Designing an antibody Fv against a SarA/Rot family regulator

The target is a SarA/Rot family transcriptional regulator from the Terrabacteria group, or possibly one domain of it: MNLETFFEFKKITKTVDKEIQTEMEVSDEEVTVMHYLYHRNGEAVPIKQVVEETGLKYSVANRAINKMYVNQKISKERKLEDQRTVYIGMNSQQLEDAWLVMETIEEKINGIDLN

The starting antibody Fv has these heavy (VH) and light (VL) variable domains: VH: EVQLQESGPSLVKPSQTLSLTCSVTGDSVSRGFWSWIRKFPGNKLEYMGYIYGEGGTNYHPSLKSRISITRDTSKNQYYLQLNSVTTEDTATYYCARLNGEYWGQGTSVTVSS VL: DIVLTQSPATLSVTPGDSVSLSCRASQSVNNWLHWYQQKSHESPRLLIKYADELMSGIPSRFSGSGSGTDFTLSINSVETEDFGMYFCQQVNYDPLTFGGGTKLEIK

Folding the sequences together gives this model.
């Protein structure tokens, strides 16, 4: 990937992020967390694992996670074996709601030529 | 428009495996959340489980030891297998999207000697 | 498992009456409760999601209310096409569970 292609890619991703935020009222950080949890089948994971695996800064990830929790997009729990750690995941309906968001995003991406 | 249709036997003997097919048109079974629900005599509904996009499954805990939900994307179908049936498995079986927007017509299954 | 108790089991009314159907959860499900209608010999039809969000194509005489443990489906001026079974479903906890249903029948 050359420098020109890299900057075109960045421009395209910013355009998609703006469209998603305008139409669906979700940030790109929320979509990043949502995508991560969705592909783990909603299995509960520690917040630190989400930060590590998504590459988001901790403060950014935590802000997105808290907003998603308040909006009931994800669930929080503490496991019997680890009462000090907050785990986040998705139940069946949250998984399906997340899938619908992912599908809408994919339709927008398919409307953009990424050659 | 998404349409679902159940097919399979109407009579199954105790201890055998109940096998049902859901044929889907208007969408692909390779994406989304595809469930099985049953309605017992007396109008009791039970959510049995589902299969979704990556092939993951989620089963009702009481059925987990004997239920299997699978799919065949080339035929655009998904399937229910329920092992070791008893007369208490007599019900109308529905295939449906998890969110409840689309249901099949239902197929009546009797478990009897 | 979350138990949903619907009452009454049967409700006999004349077309034009307004009715309320009750669904009570064994613990809070917030507003994550759906309502379905099932007419004789038909499959269930989603009427209301998330306690009060009326589905597209459902007549405005249907409405939902409640949160936590107590939920109500209201039908303002029942029409002949409304007779059948009504089920609530909670979607806040796995496994997803349904209520026992209310039969709405002509008096």
């Amino acid at each position: 990937m050359n420098l020109e292609t890299f900057f075109e890619f960045k421009k395209i991703t910013k355009t998609v992020d703006k469209e998603i935020q305008t139409e669906m009222e979700v940030s790109d950080e929320e979509v990043t967390v949502m995508h991560y949890l969705y592909h783990r089948n909603g299995e509960a994971v520690p917040i630190k694992q989400v930060v590590e695996e998504t590459g988001l800064k901790y403060s950014v990830a935590n802000r997105a996670i808290n907003k998603m929790y308040v909006n009931q997009k994800i669930s929080k729990e503490r496991k019997l074996e680890d009462q000090r750690t907050v785990y986040i995941g998705m139940n069946s309906q949250q998984l399906e709601d997340a899938w619908l968001v992912m599908e809408t995003i994919e339709e927008k991406i398919n409307g953009i030529d990424l050659n | 428009e998404v349409q679902l249709q159940e097919s399979g036997p109407s009579l199954v003997k105790p201890s055998q495996t109940l096998s049902l097919t859901c044929s889907v048109t208007g969408d692909s079974v390779s994406r989304g959340f595809w469930s099985w629900i049953r309605k017992f005599p007396g109008n009791k509904l039970e959510y049995m489980g589902y299969i979704y996009g990556e092939g993951g499954t989620n089963y009702h805990p009481s059925l987990k030891s004997r239920i299997s939900i699978t799919r065949d994307t080339s035929k655009n179908q998904y399937y229910l297998q329920l092992n070791s049936v008893t007369t208490e498995d007599t019900a109308t079986y529905y295939c449906a999207r998890l969110n409840g927007e689309y249901w099949g017509q239902g197929t009546s299954v009797t478990v009897s000697s | 498992d979350i138990v949903l108790t619907q009452s009454p089991a049967t409700l006999s009314v004349t077309p034009g009456d307004s009715v309320s159907l009750s669904c009570r959860a064994s613990q809070s499900v917030n507003n994550w409760l759906h309502w379905y209608q099932q007419k004789s010999h038909e499959s269930p039809r989603l009427l209301i999601k998330y306690a009060d969000e009326l589905m597209s194509g459902i007549p405005s005489r249907f409405s939902g209310s409640g949160s936590g443990t107590d939920f109500t489906l209201s039908i303002n001026s029942v029409e002949t096409e409304d007779f059948g079974m009504y089920f609530c479903q909670q979607v806040n906890y796995d496994p997803l569970t349904f209520g026992g249903g209310t039969k709405l029948e002509i008096k």

The site is mostly helical. It includes target S92 to D97, W99 and E103, along with Y38, H39 and the loop residues N41, Q72 and N91. Broadly, VH covers target Y38, N41, E96 and W99, VL covers Q72, N91 and D97, and the chains meet over S92 and Q93.

Antibody residues always carry a VH or VL label, and numbering runs sequentially along each chain instead of following an antibody scheme. All structures and binding effects here are computed, and only experiments could confirm them. Each trial modifies the current lead, initially the starting design, and is compared with it.

Trial 1. What does VH L98Y do, putting an aromatic ring with a hydroxyl into CDR-H3? Result: it ranks far worse. The leucine lies against target S92, Q93 and E96, in the middle of the site. The variant cannot be placed reliably on the target, so the cause is uncertain, but the hydroxyl may be hard to accommodate there.

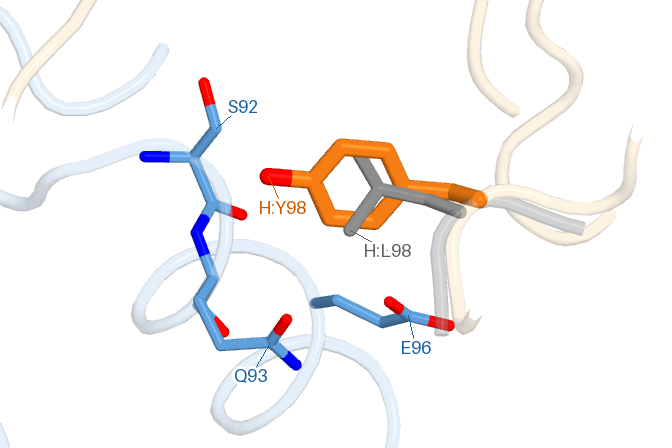
VH L98Y is shown with the old side chain in gray, the new one in orange and target S92, Q93 and E96 in blue. In every panel, a dashed line is a polar contact in that particular model; the discussion ignores those that don't recur across predictions.

Trial 2. How does VH R31I + VH E54S + VH N58H fare, spanning CDR-H1 and CDR-H2? Result: predicted binding is greatly reduced. VH R31 forms a salt bridge with target E103, VH E54 rests against target Y38, and VH N58 grazes target S92. Isoleucine cannot keep the salt bridge, but with several substitutions and no dependable structure, none can be singled out.

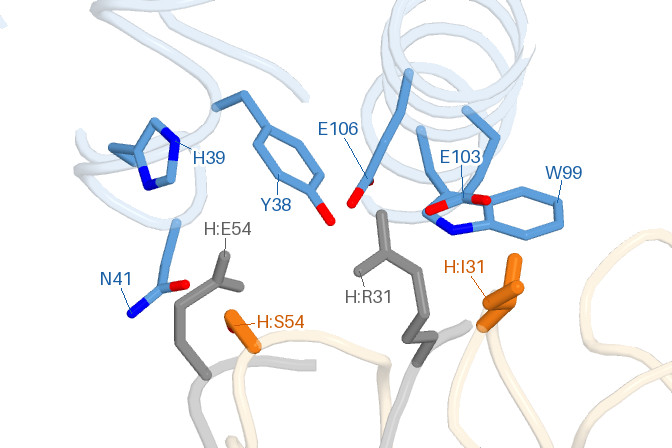
VH R31I and VH E54S appear with target Y38, H39, N41, W99, E103 and E106.

Trial 3. What follows from VL D94S, a smaller, neutral side chain in CDR-L3? Result: the design ranks much lower. The aspartate touches target N91 and hydrogen bonds to both the backbone and side chain of target S92. Serine's contacts are uncertain, but its short hydroxyl probably cannot reproduce that arrangement.

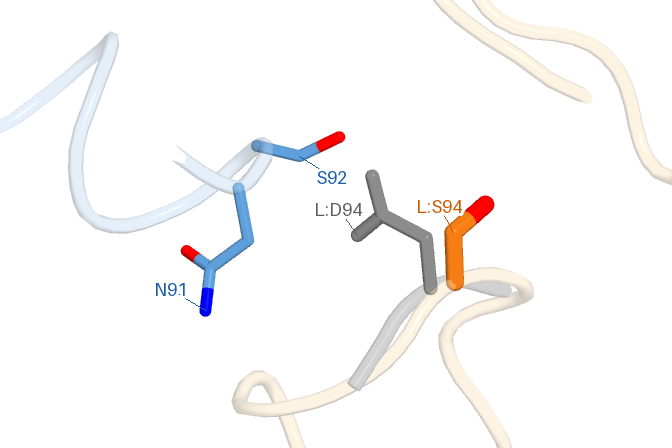
VL D94S is overlaid on the earlier design's pose beside target N91 and S92.

Trial 4. What happens when VL Y50F removes a hydroxyl from CDR-L2? Result: the substitution is predicted to diminish binding. The tyrosine hydrogen bonds to target D97, which phenylalanine cannot do. That loss is the likely cause, although the variant has no trustworthy pose to confirm it.

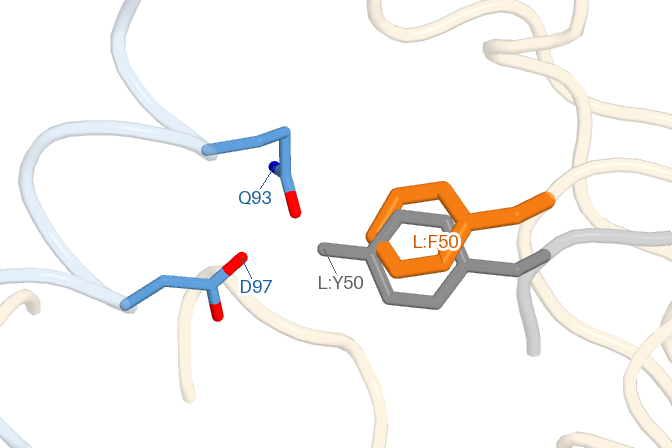
VL Y50F is shown near target Q93 and D97.

Trial 5. How does VL D94P compare, with its more constrained backbone? Result: it ranks far lower, and its position on the target is unresolved. Proline has no polar side-chain group to take over the aspartate's hydrogen bonds to target S92, and it may also reshape CDR-L3.

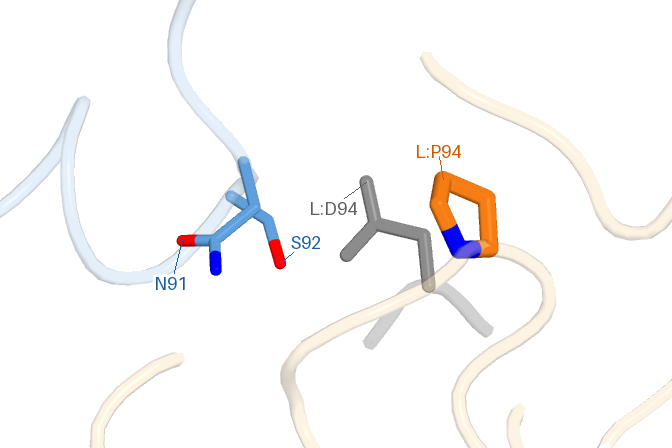
VL D94P appears beside target N91 and S92.

Trial 6. What comes of enlarging three side chains with VH F33Y + VH Y50W + VL D94E? Result: predicted binding is sharply reduced. VH F33, in CDR-H1, nestles among target Y38, L95, E96 and W99, while VH Y50, in CDR-H2, and VL D94 both hydrogen bond to target S92. Crowding is plausible, but no reliable structure shows it, and the individual effects cannot be separated here.

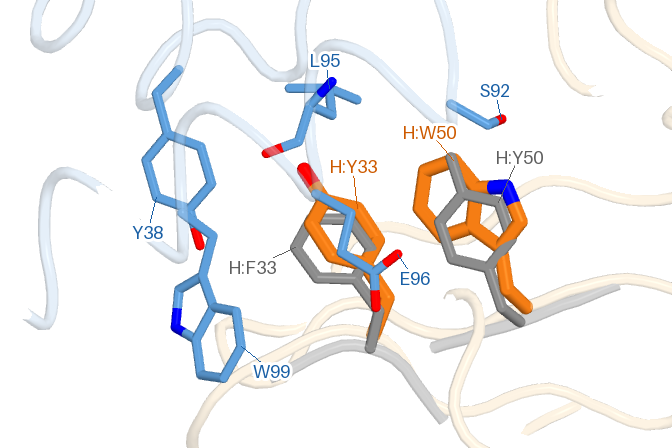
VH F33Y and VH Y50W are overlaid on the earlier design's pose with target Y38, S92, L95, E96 and W99.

Trial 7. What if VH F33N exchanges the ring for a small amide? Result: the design ranks much worse. The new contacts are unknown, but asparagine is probably too small and polar to replace a ring lying against the greasy surfaces of target Y38, L95 and W99.

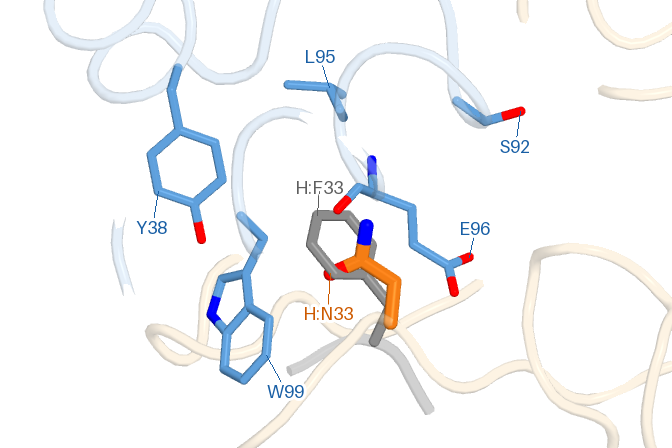
VH F33N is shown among target Y38, S92, L95, E96 and W99.

Trial 8. What is the effect of VH E54G, which removes a CDR-H2 side chain? Result: it is predicted to diminish binding greatly. Glycine cannot supply the glutamate's side-chain contact with target Y38, and the variant finds no clear placement. Lost charge or added loop flexibility could also contribute.

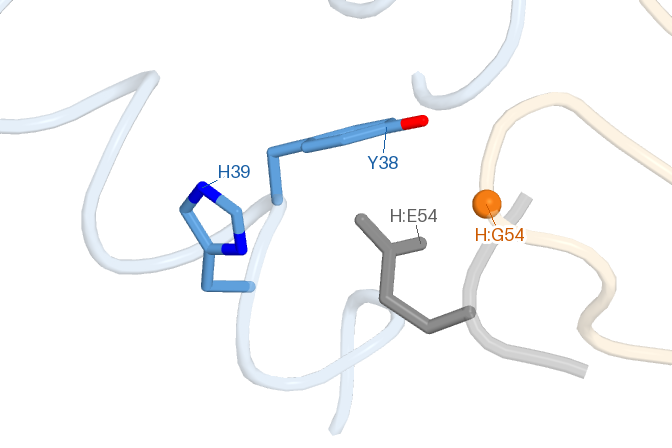
VH E54G appears next to target Y38 and H39.

Trial 9. And VH E54Y, with a large ring at the same position? Result: it ranks far worse, also without a dependable pose. Since neither glycine nor tyrosine can stand in for glutamate beside target Y38, the acidic group itself may matter.

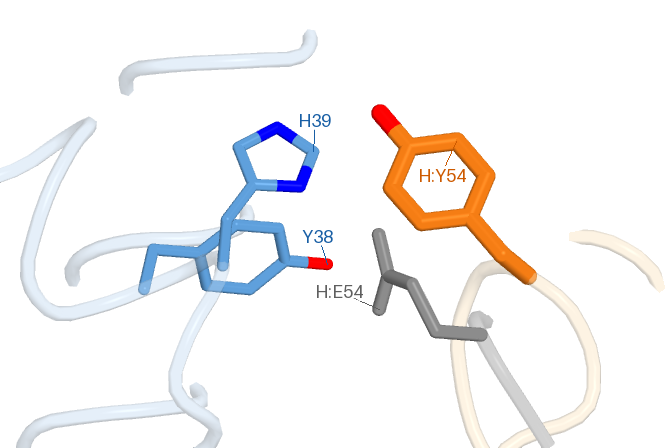
VH E54Y is drawn with target Y38 and H39.

Trial 10. Where does VH F33Y + VH R97H + VL N31A land? Result: predicted binding is heavily reduced. VH R97, in CDR-H3, only brushes target W99, and VL N31, in CDR-L1, only brushes target Q72. The new contacts are unresolved. VH F33Y alters a well-surrounded ring and also appears in trial 6, which makes it a suspect, but it is not tested alone.

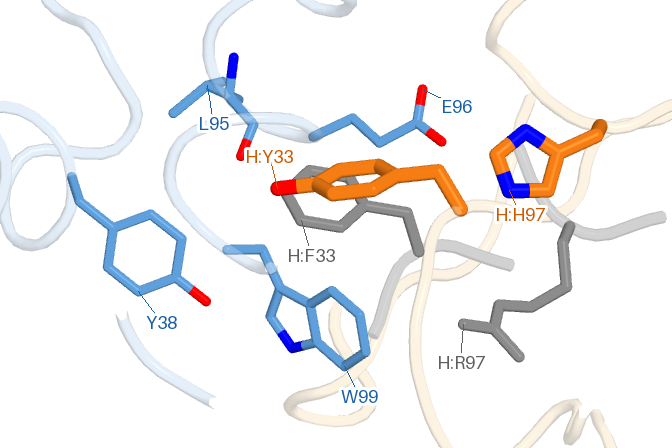
VH F33Y and VH R97H are shown with target Y38, L95, E96 and W99.

Trial 11. What does VH Y52F do, taking a hydroxyl out of CDR-H2? Result: predicted binding is essentially unchanged, and the current lead stays. The tyrosine touches target N41 and hydrogen bonds to it. Phenylalanine loses the bond, keeps the contact and also meets target L95, so the added nonpolar contact may offset the loss.

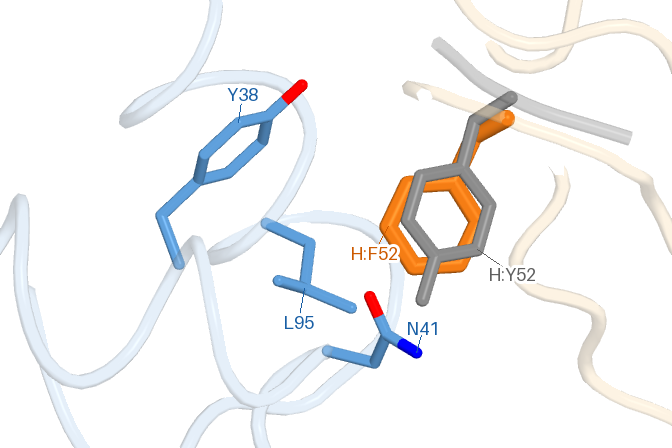
VH Y52F appears with target Y38, N41 and L95.

Trial 12. How does VH G32V fare, adding a branched side chain to CDR-H1? Result: it ranks lower. The glycine has only marginal contact with target W99, and the variant cannot be positioned with confidence, so contacts do not explain the result. Valine might distort the loop between VH R31 and VH F33.

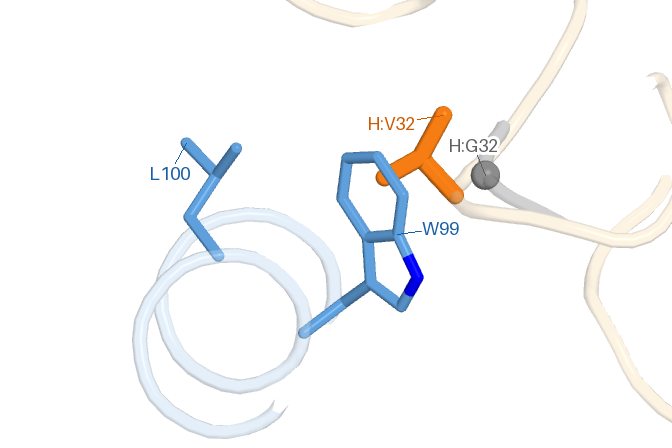
VH G32V is overlaid on the earlier design's pose near target W99 and L100.

Trial 13. What happens with VH Y52R, a long, positively charged side chain in place of the ring? Result: it ranks better and becomes the current lead. Arginine keeps the contact and hydrogen bond with target N41, while also lying against target Y38 and bonding to its backbone. Elsewhere, VL N31 gains a hydrogen bond to target Q72. Arginine's reach and hydrogen-bond donors probably let it span target Y38 and N41 in a way neither ring does.

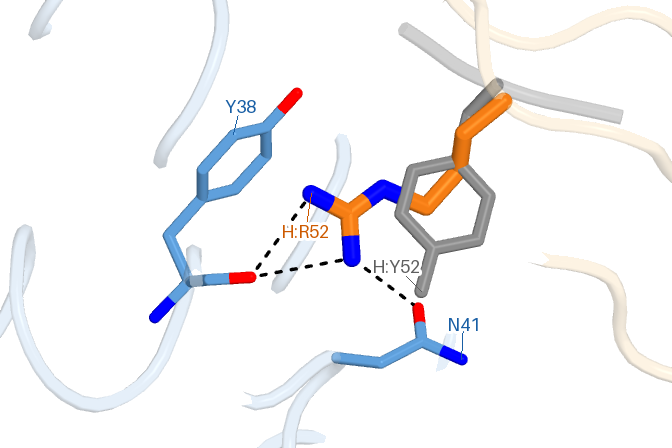
VH Y52R is shown beside target Y38 and N41.

Trial 14. What does VH L98F bring to CDR-H3? Result: predicted binding is improved, and the substitution joins VH Y52R in the current lead. Phenylalanine meets the same target residues as leucine: S92, Q93 and E96. Meanwhile, VH N99 loses its contact and backbone hydrogen bond with target E96, and the bond from VL N31 to target Q72 disappears. The contacts therefore do not explain the gain. The ring may fill the space better without the hydroxyl of trial 1, though that trial also lacks VH Y52R.

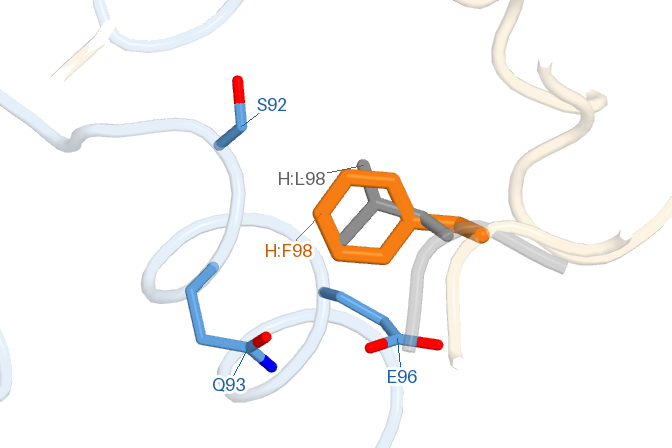
VH L98F appears with target S92, Q93 and E96.

Trial 15. How does VL D94E behave alone, keeping the charge and adding one carbon? Result: it ranks much lower. Glutamate retains the hydrogen bonds to target S92 but loses the aspartate's close fit against target N91 and S92. New hydrogen bonds from VL W32 to target Q72 and from VL H34 to target Q93 do not compensate. Taken with serine and proline, this suggests the position needs both a carboxylate and a short reach.

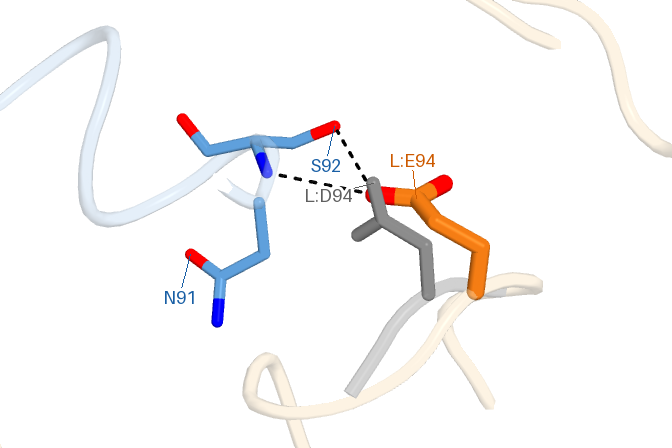
VL D94E is drawn beside target N91 and S92.

Trial 16. What if VH Y50D puts a short acid into CDR-H2? Result: predicted binding is reduced. The tyrosine lies against target S92 and hydrogen bonds to it, whereas aspartate makes no lasting contact. VH R52 leaves target Y38 and bonds to target S92, the VH R31 salt bridge moves from target E103 to E107, and the VH F33 backbone gains a bond to target E96. The tyrosine may thus help hold its neighbours in register.

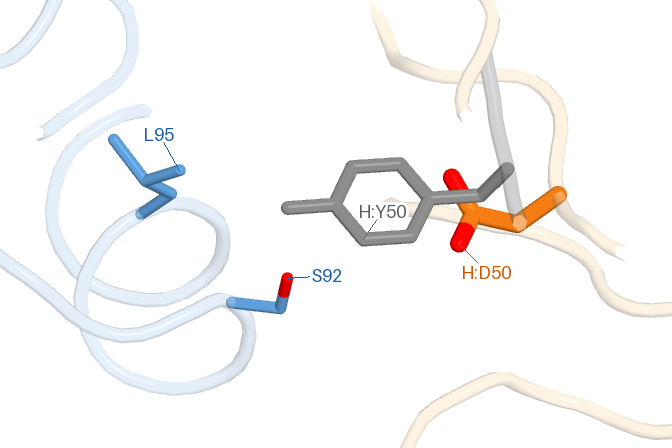
VH Y50D is shown near target S92 and L95.

Trial 17. Where does VH E54D + VL N30T + VL V91T land? Result: the set is predicted to boost binding, and all of it enters the current lead. In CDR-L1, VL T30 sits against target Q72 and hydrogen bonds to it, where asparagine hardly reaches. In CDR-L3, VL T91 keeps valine's branched shape and its contact with target Q93 while adding a hydrogen bond. VH D54 stays acidic but only skims target Y38 and H39, giving up the close contact and hydrogen bond that glutamate has with Y38 at this stage. The threonine bonds plausibly drive the gain, but no substitution is isolated.

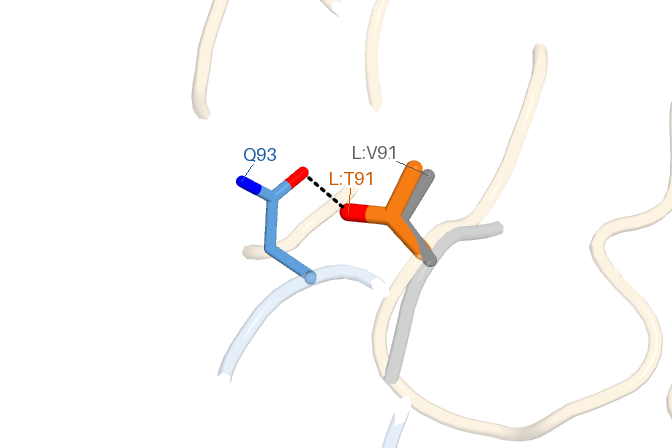
VL V91T appears next to target Q93.

Trial 18. What comes of VH R52F + VL T30N + VL T91V, which pairs a CDR-H2 ring with the original VL residues? Result: it ranks far worse, so the current lead stands. VH F52 still touches target N41 but loses arginine's contact with target Y38 and its hydrogen bonds to both residues. VL N30 and VL V91 touch target Q72 and Q93, respectively, without bonding to them, and the VH T57 backbone loses its bond to target N41. These polar links probably matter collectively, though their shares are unknown.

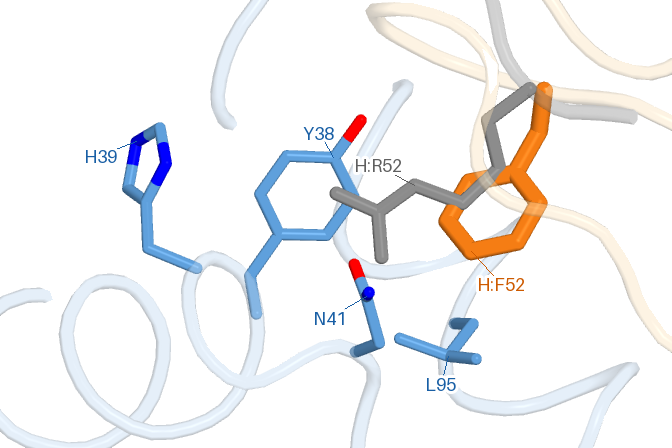
VH R52F is shown with target Y38, H39, N41 and L95.

The best design overall comes from trial 17 and ranks far better than the start. It carries VH Y52R + VH E54D + VH L98F + VL N30T + VL V91T: VH: EVQLQESGPSLVKPSQTLSLTCSVTGDSVSRGFWSWIRKFPGNKLEYMGYIRGDGGTNYHPSLKSRISITRDTSKNQYYLQLNSVTTEDTATYYCARFNGEYWGQGTSVTVSS VL: DIVLTQSPATLSVTPGDSVSLSCRASQSVTNWLHWYQQKSHESPRLLIKYADELMSGIPSRFSGSGSGTDFTLSINSVETEDFGMYFCQQTNYDPLTFGGGTKLEIK

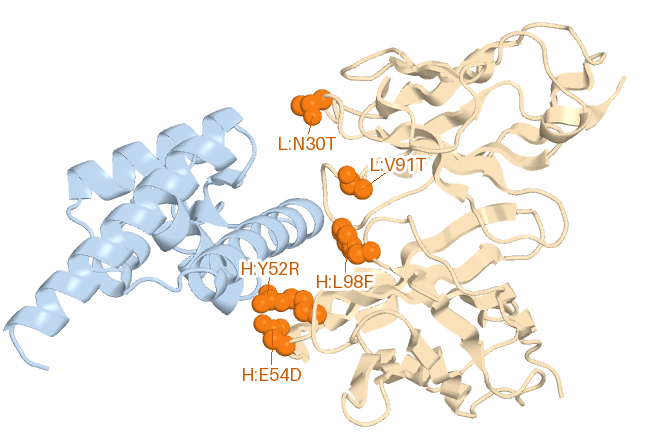
The whole final complex is shown with the target in pale blue, the antibody in pale orange and the side chains that differ from the start as orange spheres.

What, then, does this target want from a binder? The predictions favor an aromatic centre: VH F33 among target Y38, L95, E96 and W99, VH F98 over target S92, Q93 and E96, and VH Y50 hydrogen bonded to target S92. VL W32 adds a ring against target Q72, Q93 and Q94, although no trial varies it.

Around that centre, they favor polar side chains of suitable length. VL D94 fits target N91 and S92, VH R52 spans target Y38 and N41, and tyrosine is preferred to phenylalanine at VL position 50. With support only from combined substitutions, they also favor VL T30 and VL T91 for target Q72 and Q93, and VH R31 opposite target E103.

The predictions argue for keeping an acid at VH position 54 and glycine at VH position 32. They argue against small polar replacements for VH F33 or VH Y50, against tyrosine at VH position 98, and against replacing VL D94, even with a residue as similar as glutamate.